Researcher: The target is a transporter from Pseudomonadota, possibly a single domain of it, with the sequence: MSAPQPKNPLHGFTLQQILELLLAQNGGFAGLAKQVKLNCFTNDPSINSSLKFLRKTPWARTEIEQLFIRQRLYQKTDQT

The starting nanobody, numbered sequentially along the chain, is: EVQLVESGGGLVQAGGSLRLSCVASGIDLSNRATAWYRQPPGNERDWVATILGDLILYADSVKGRFTVSRDNAKNTLYLQMNSLEPEDTATYYCWDTKYQIWGQGTLVTVSS

Computed backbone of the complex, before any changes:
């Protein structure tokens, strides 16, 4: 595990945590779909199916990670 | 059978404190993202805070003033609200991300 010197806003968050926090912030899959146009959020979405898609689709994963950063969710538990 | 019931709302003076409760039945709050939202009169619902396991996130407008906690034995989520301002006046809801359900809400009115 590398020890990055620059502050990485995604450091310490799994993809699943990022997705769940975005869902909670945006009112579920319906709300998230308004923010990011991904098919995994509109056709019978689930956390598991969305994770499967995001893990194999780098551009979609990047969209989700950038939204997480824009909503500043990365600072909520950045160490005690 | 899945139900969220909010309580603890009321009238409070600015600068005051209030603790809200959200009692869940039919679901287990301990292993899922659960959130507090609020809907000011005549406005859309705004996200307030989320708890997911040990992660607790707050909207910037309430950070430092509101505290979320969970009592797993009572399957209850709490929102401790301190230093209340008139802008905090809203109906407060808890939200379960997995089942995408709301409670009925509890009204908080903060007077100047």

Modeller: All structures and outcomes here come from model predictions, not from experiments.

Researcher: What does T50R+T97V do to the nanobody?

Modeller: Predicted binding is reduced. In the starting design, T50 in CDR2 rests against target A24, and T97 in CDR3 against target L23, both on one helix. Valine keeps threonine's shape, whereas arginine adds length and charge, so crowding at position 50 is plausible. The candidate has no reliable placement to confirm that, and the starting design remains the current lead.

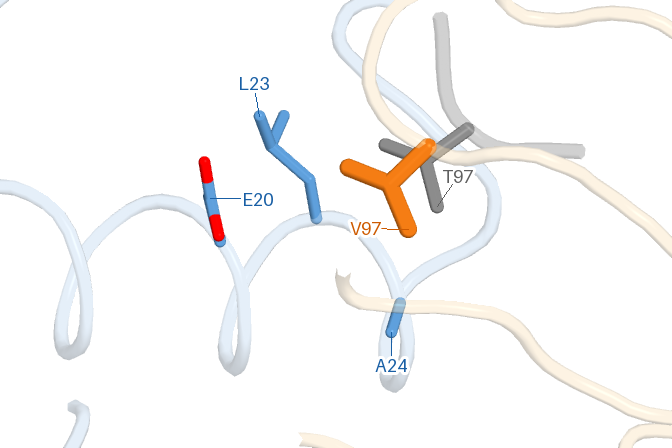
Binder T97V beside target E20, L23 and A24, with the old side chain gray, the new one orange and target residues blue. These views use one predicted model apiece and draw its polar contacts as dashes; only those that persist from model to model count as bonds in the text.

Researcher: How about L52I+L57I, both in CDR2?

Modeller: The pair is predicted to be harmful. Binder L52 lies against target Q17 and L21, while binder L57 meets target L21, L73 and K76. Isoleucine is just as hydrophobic but branches nearer the backbone, so shape may matter here, though the new contacts are uncertain.

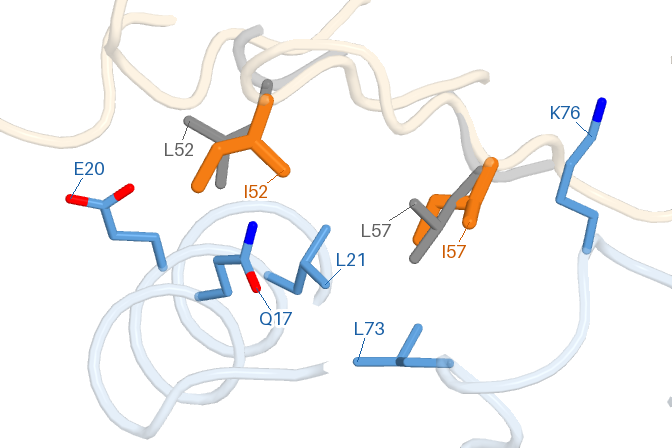
Binder L52I+L57I with target Q17, E20, L21, L73 and K76.

Researcher: And A35N+L52I?

Modeller: Computed binding goes down sharply. A35 in CDR1 only grazes target A24, and a larger, polar asparagine may fit that space poorly. L52I again alters the side chain facing target Q17 and L21. No dependable complex emerges, and neither replacement can be blamed alone.

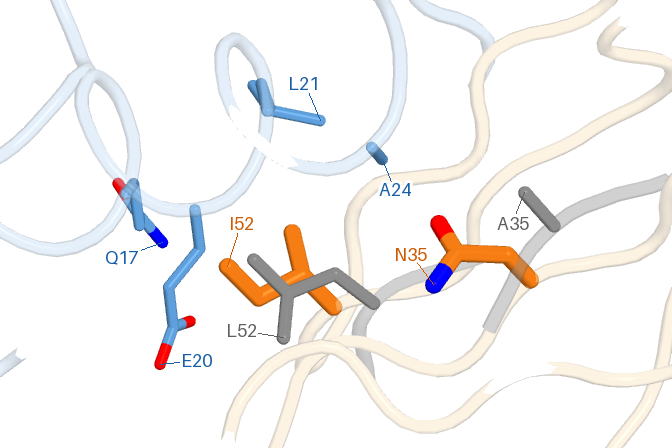
Binder A35N+L52I with target Q17, E20, L21 and A24.

Researcher: What happens with T50M+I56Y+Q100T?

Modeller: This candidate is less likely to bind, by the model. Methionine lengthens the side chain resting on target A24. The other positions are peripheral: binder I56 brushes target K76, and binder Q100 brushes target G28 and F29. Extra bulk at 50 or 56 could be responsible, but the new arrangement is unresolved.

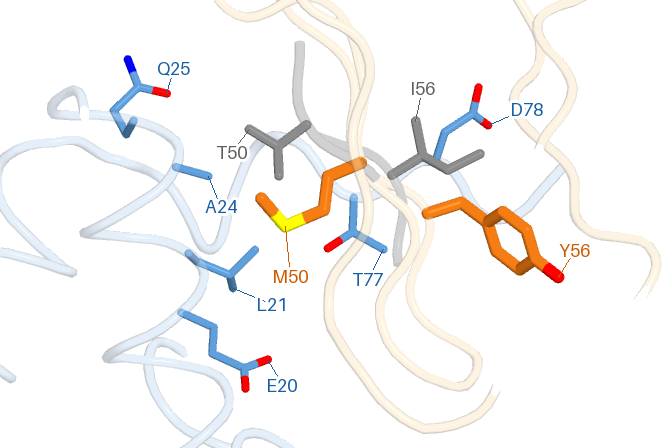
Binder T50M+I56Y with target E20, L21, A24, Q25, T77 and D78.

Researcher: How does Y58K+T97Y fare?

Modeller: It is expected to be a much weaker binder. Y58 in CDR2 sits just within reach of target K76, so lysine could bring like charges together. Tyrosine at 97 puts a large ring where a small threonine meets target L23. Both explanations are inferences, since the model cannot settle on a binding position.

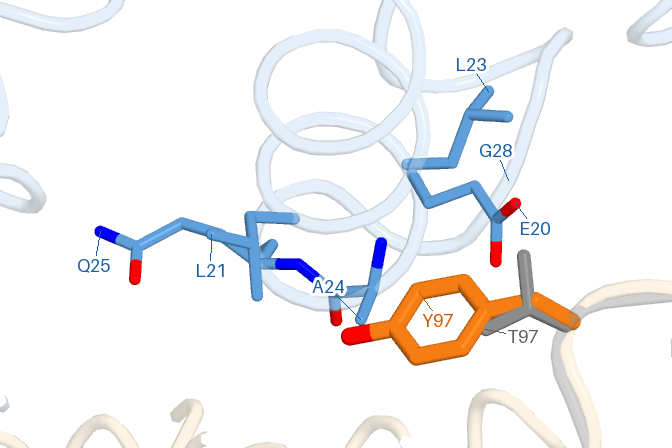
Binder T97Y, overlaid on the earlier design's pose, with target E20, L21, L23, A24, Q25 and G28.

Researcher: What about L52V+Y58T?

Modeller: Predicted binding is greatly reduced. Valine may be too short to cover target Q17 and L21 as binder L52 does, and threonine removes the ring near target K76. The new contacts cannot be trusted. Each candidate that replaces L52 scores worse, though always alongside another replacement.

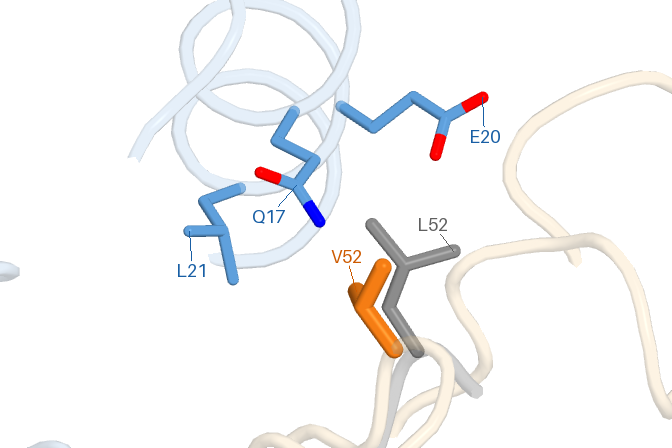
Binder L52V with target Q17, E20 and L21.

Researcher: What is the prediction for A33V+G53N+T97V?

Modeller: Computed binding goes up, and this becomes the current lead. In CDR1, A33 meets only target E20, while V33 also reaches target L21. Binder V97 keeps threonine's contact with target L23 and adds target E20 and A24. Binder N53, like the glycine before it, has no stable contact, and binder L55 gains target F13. The valines plausibly give the helix a fuller nonpolar cover, although the credit belongs to the set. The result also points to T50R as the likelier problem in T50R+T97V.

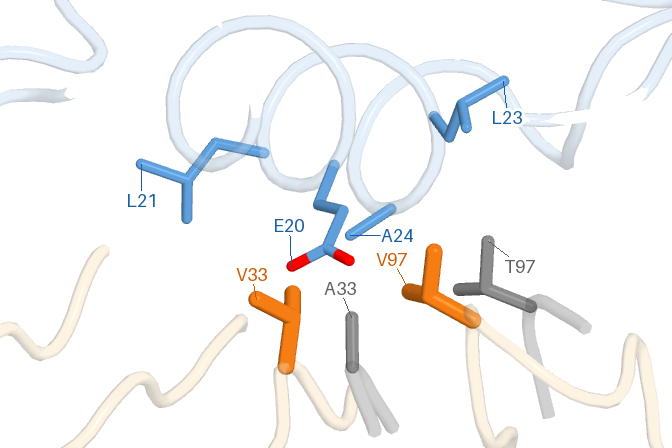
Binder A33V+T97V with target E20, L21, L23 and A24.

Researcher: From there, what does Y58S+V97L do?

Modeller: Predicted binding is essentially unchanged, so the current lead stays. Binder L97 keeps target E20 and L23 but trades target A24 for I47. Binder Y58 rests on target Q79, whereas serine only skims target D78. Binder V33 and L55 lose target L21, binder L57 picks it up, and binder D60 forms a salt bridge with target R72. The gains and losses may simply cancel.

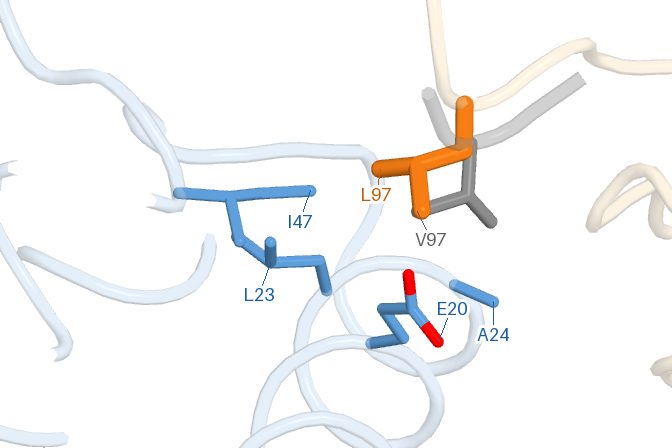
Binder V97L with target E20, L23, A24 and I47.

Researcher: And V97F+K98F, both in CDR3?

Modeller: That is predicted to be very harmful. Binder V97 fits against target E20, L23 and A24, and binder K98 lightly touches target I47. The phenylalanines have no reliable placement. Taken with the candidate containing T97Y, this suggests that position 97 has room for an aliphatic side chain but not an aromatic ring.

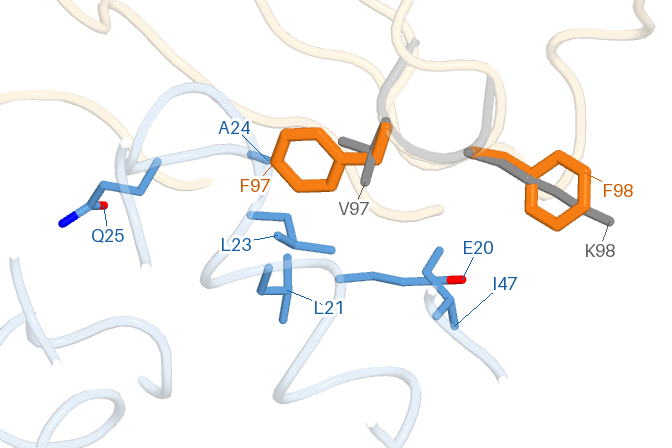
Binder V97F+K98F, overlaid on the earlier design's pose, with target E20, L21, L23, A24, Q25 and I47.

Researcher: What comes of T50E+L55D+Y58F?

Modeller: The candidate is far less likely to bind, by the model. Binder T50 covers target A24, and binder L55 lies among target F13, L21, Q75 and K76. Burying carboxylates against the nonpolar parts of that surface is probably costly. Y58F only removes a hydroxyl from the ring beside target Q79. The resulting complex is too uncertain to read.

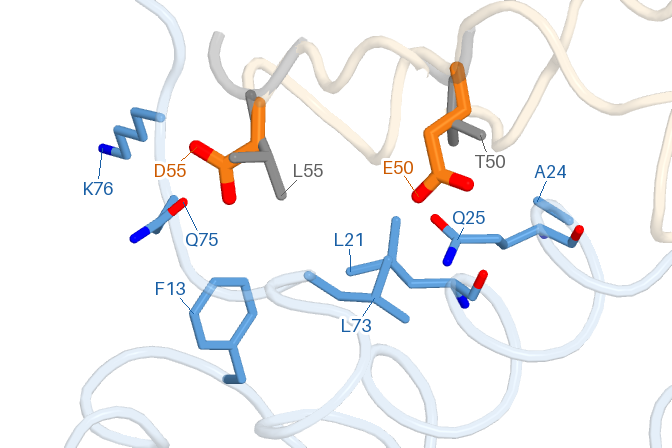
Binder T50E+L55D, overlaid on the earlier design's pose, with target F13, L21, A24, Q25, L73, Q75 and K76.

Researcher: How about T34L+K98G?

Modeller: Predicted binding is improved, and both replacements enter the current lead. Position 34 in CDR1 has no lasting target contact as either residue. Binder K98 grazes target I47, and glycine grazes target E20 and I47. These contacts do not explain the gain; an effect on loop shape is possible.

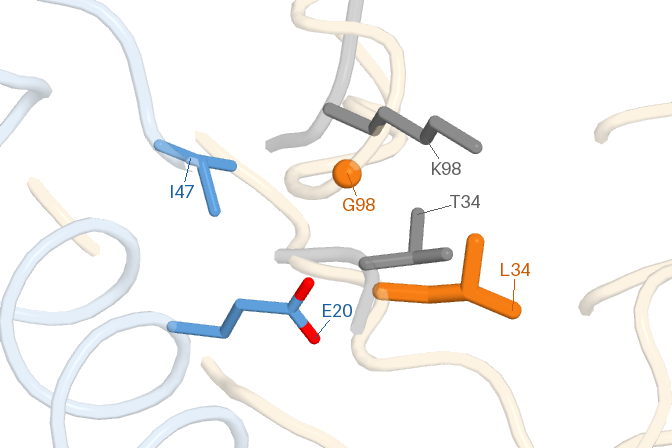
Binder T34L+K98G with target E20 and I47.

Researcher: What does A35T+L57G give?

Modeller: Computed binding goes down. Binder T35 skims target A24 just as alanine does. Binder L57 presses against target L73, while glycine, lacking a side chain, only brushes target L73 and Y74. Framework W47 gains contact with both, and binder T50 with target Y74, but apparently this does not compensate.

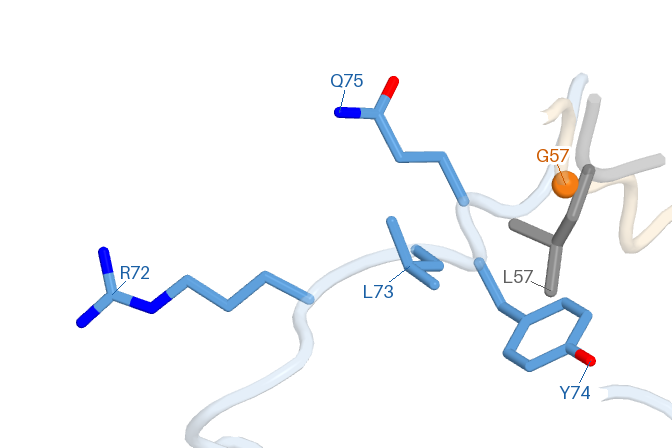
Binder L57G with target R72, L73, Y74 and Q75.

Researcher: And V33H+I56Y?

Modeller: A much weaker binder is expected. Binder V33 nestles against target E20 and L21, where a larger, polar histidine may not fit. Binder I56 only just reaches target Q75, yet both candidates containing I56Y lose ground, so the tyrosine may contribute. The model offers no firm picture of the new contacts.

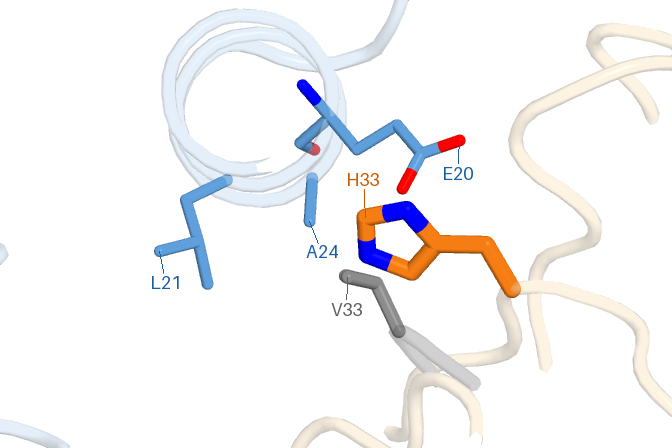
Binder V33H with target E20, L21 and A24.

Researcher: How does T50M+L57I+G98N compare?

Modeller: Predicted binding is greatly reduced. Binder M50 spreads from target A24 onto L21 and Q25, binder I57 keeps target L73 and adds K76, and binder N98 grazes target I47 but no longer E20. Meanwhile, binder V97 loses target A24. Methionine may wedge the helix away from that valine, so wider contact need not mean a better fit, but the replacements are not separated here.

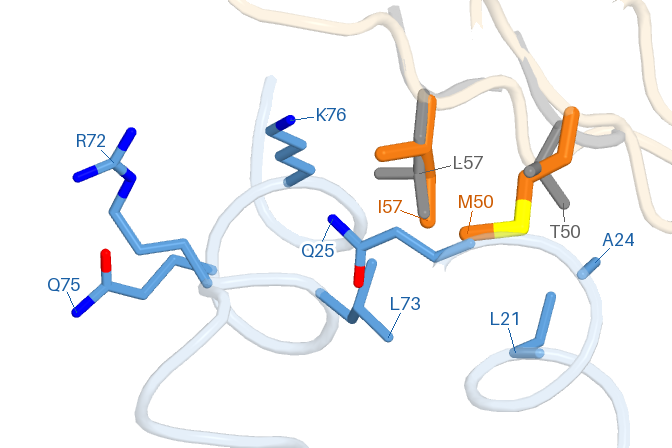
Binder T50M+L57I with target L21, A24, Q25, R72, L73, Q75 and K76.

Researcher: What about N53G+G98K, which restores two starting residues?

Modeller: The reversal is predicted to be harmful. Binder position 53 has no persistent contact either way, and lysine at 98 sits more firmly on target I47 than glycine does, while losing the faint touch of target E20. Contacts give no clear explanation. Binder N53, G98 or both may favor a useful loop conformation, and both stay.

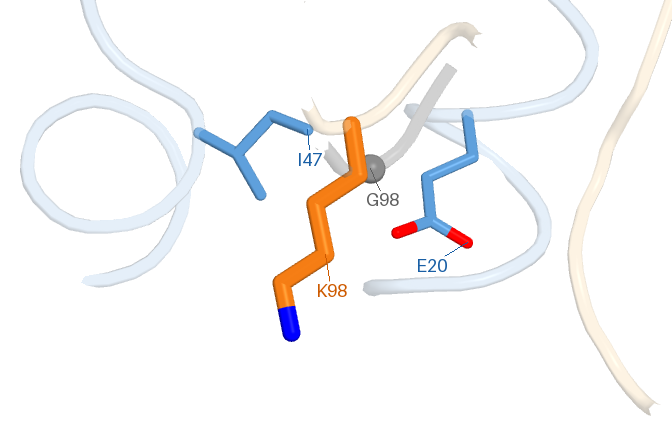
Binder G98K with target E20 and I47.

Researcher: What happens with D28I+Y99T?

Modeller: This candidate is more likely to bind, by the model, and becomes the current lead. Neither position 28 in CDR1 nor 99 in CDR3 holds a target contact before or after. One loses a charge and the other a ring, but the interface does not reveal why that helps.

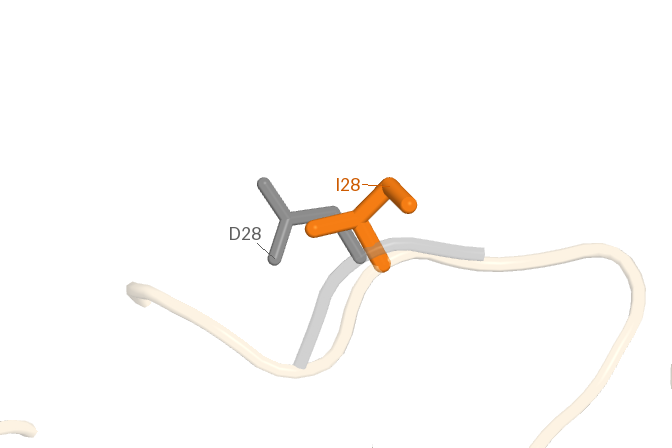
Binder D28I, with no target residue near enough to draw.

Researcher: And A35N+D54E?

Modeller: Computed binding goes down steeply. Binder N35 presses on target A24, which alanine merely grazes. In CDR2, E54 loses aspartate's light touch on target Q75, while L55 gains target K76. Both candidates containing A35N fare far worse, suggesting that a polar amide is poorly accommodated beside target A24, though neither isolates it.

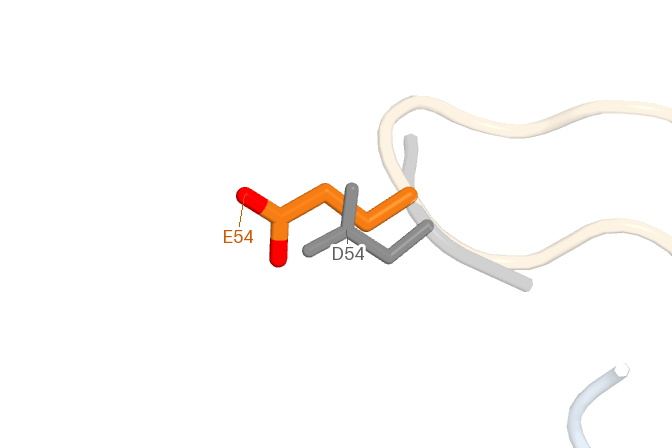
Binder D54E, with no target residue near enough to draw.

Researcher: Which design is best overall?

Modeller: The current lead, carrying D28I+A33V+T34L+G53N+T97V+K98G+Y99T. It is expected to be a much stronger binder than the starting design, with moderate confidence in its predicted interface.

Its sequence is: EVQLVESGGGLVQAGGSLRLSCVASGIILSNRVLAWYRQPPGNERDWVATILNDLILYADSVKGRFTVSRDNAKNTLYLQMNSLEPEDTATYYCWDVGTQIWGQGTLVTVSS

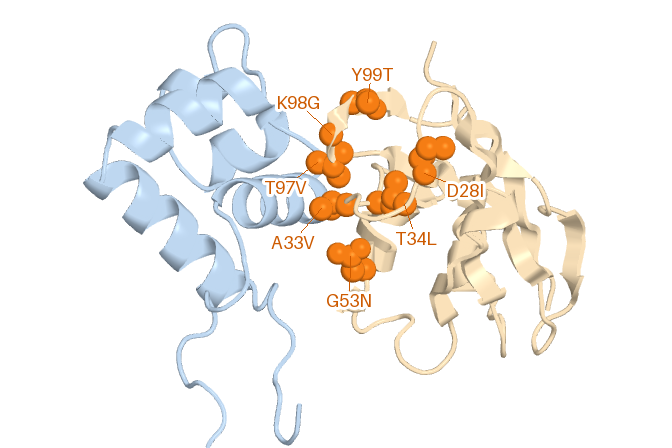
The whole final complex, with the target pale blue, the binder pale orange and side chains that differ from the start as orange spheres.

Researcher: So what does this target want from a binder?

Modeller: The predictions favor a closely fitted, mostly nonpolar surface along the target's Q17 to Q25 helix. Compact valines suit binder position 33, against target E20 and L21, and position 97, against target E20, L23 and A24. Small binder residues, A35 and T50, are preferred beside target A24.

In CDR2 the predictions favor leucines: L52 on target Q17 and L21, L55 on target F13, L21 and Q75, and L57 on target L73. Binder Y37 hydrogen bonds to the backbone of target A24 and G27, binder W47 rests on target Q25, and binder W95 covers target L23, A24, G27 and G28. No candidate replaces these aromatics, so their importance is inferred from contacts alone.

Candidates with long or charged residues at binder position 50, rings at 33, 56 or 97, asparagine at 35, or replacements of the CDR2 leucines all have lower predicted binding. Because the replacements come in groups, these are patterns to avoid rather than proven individual effects.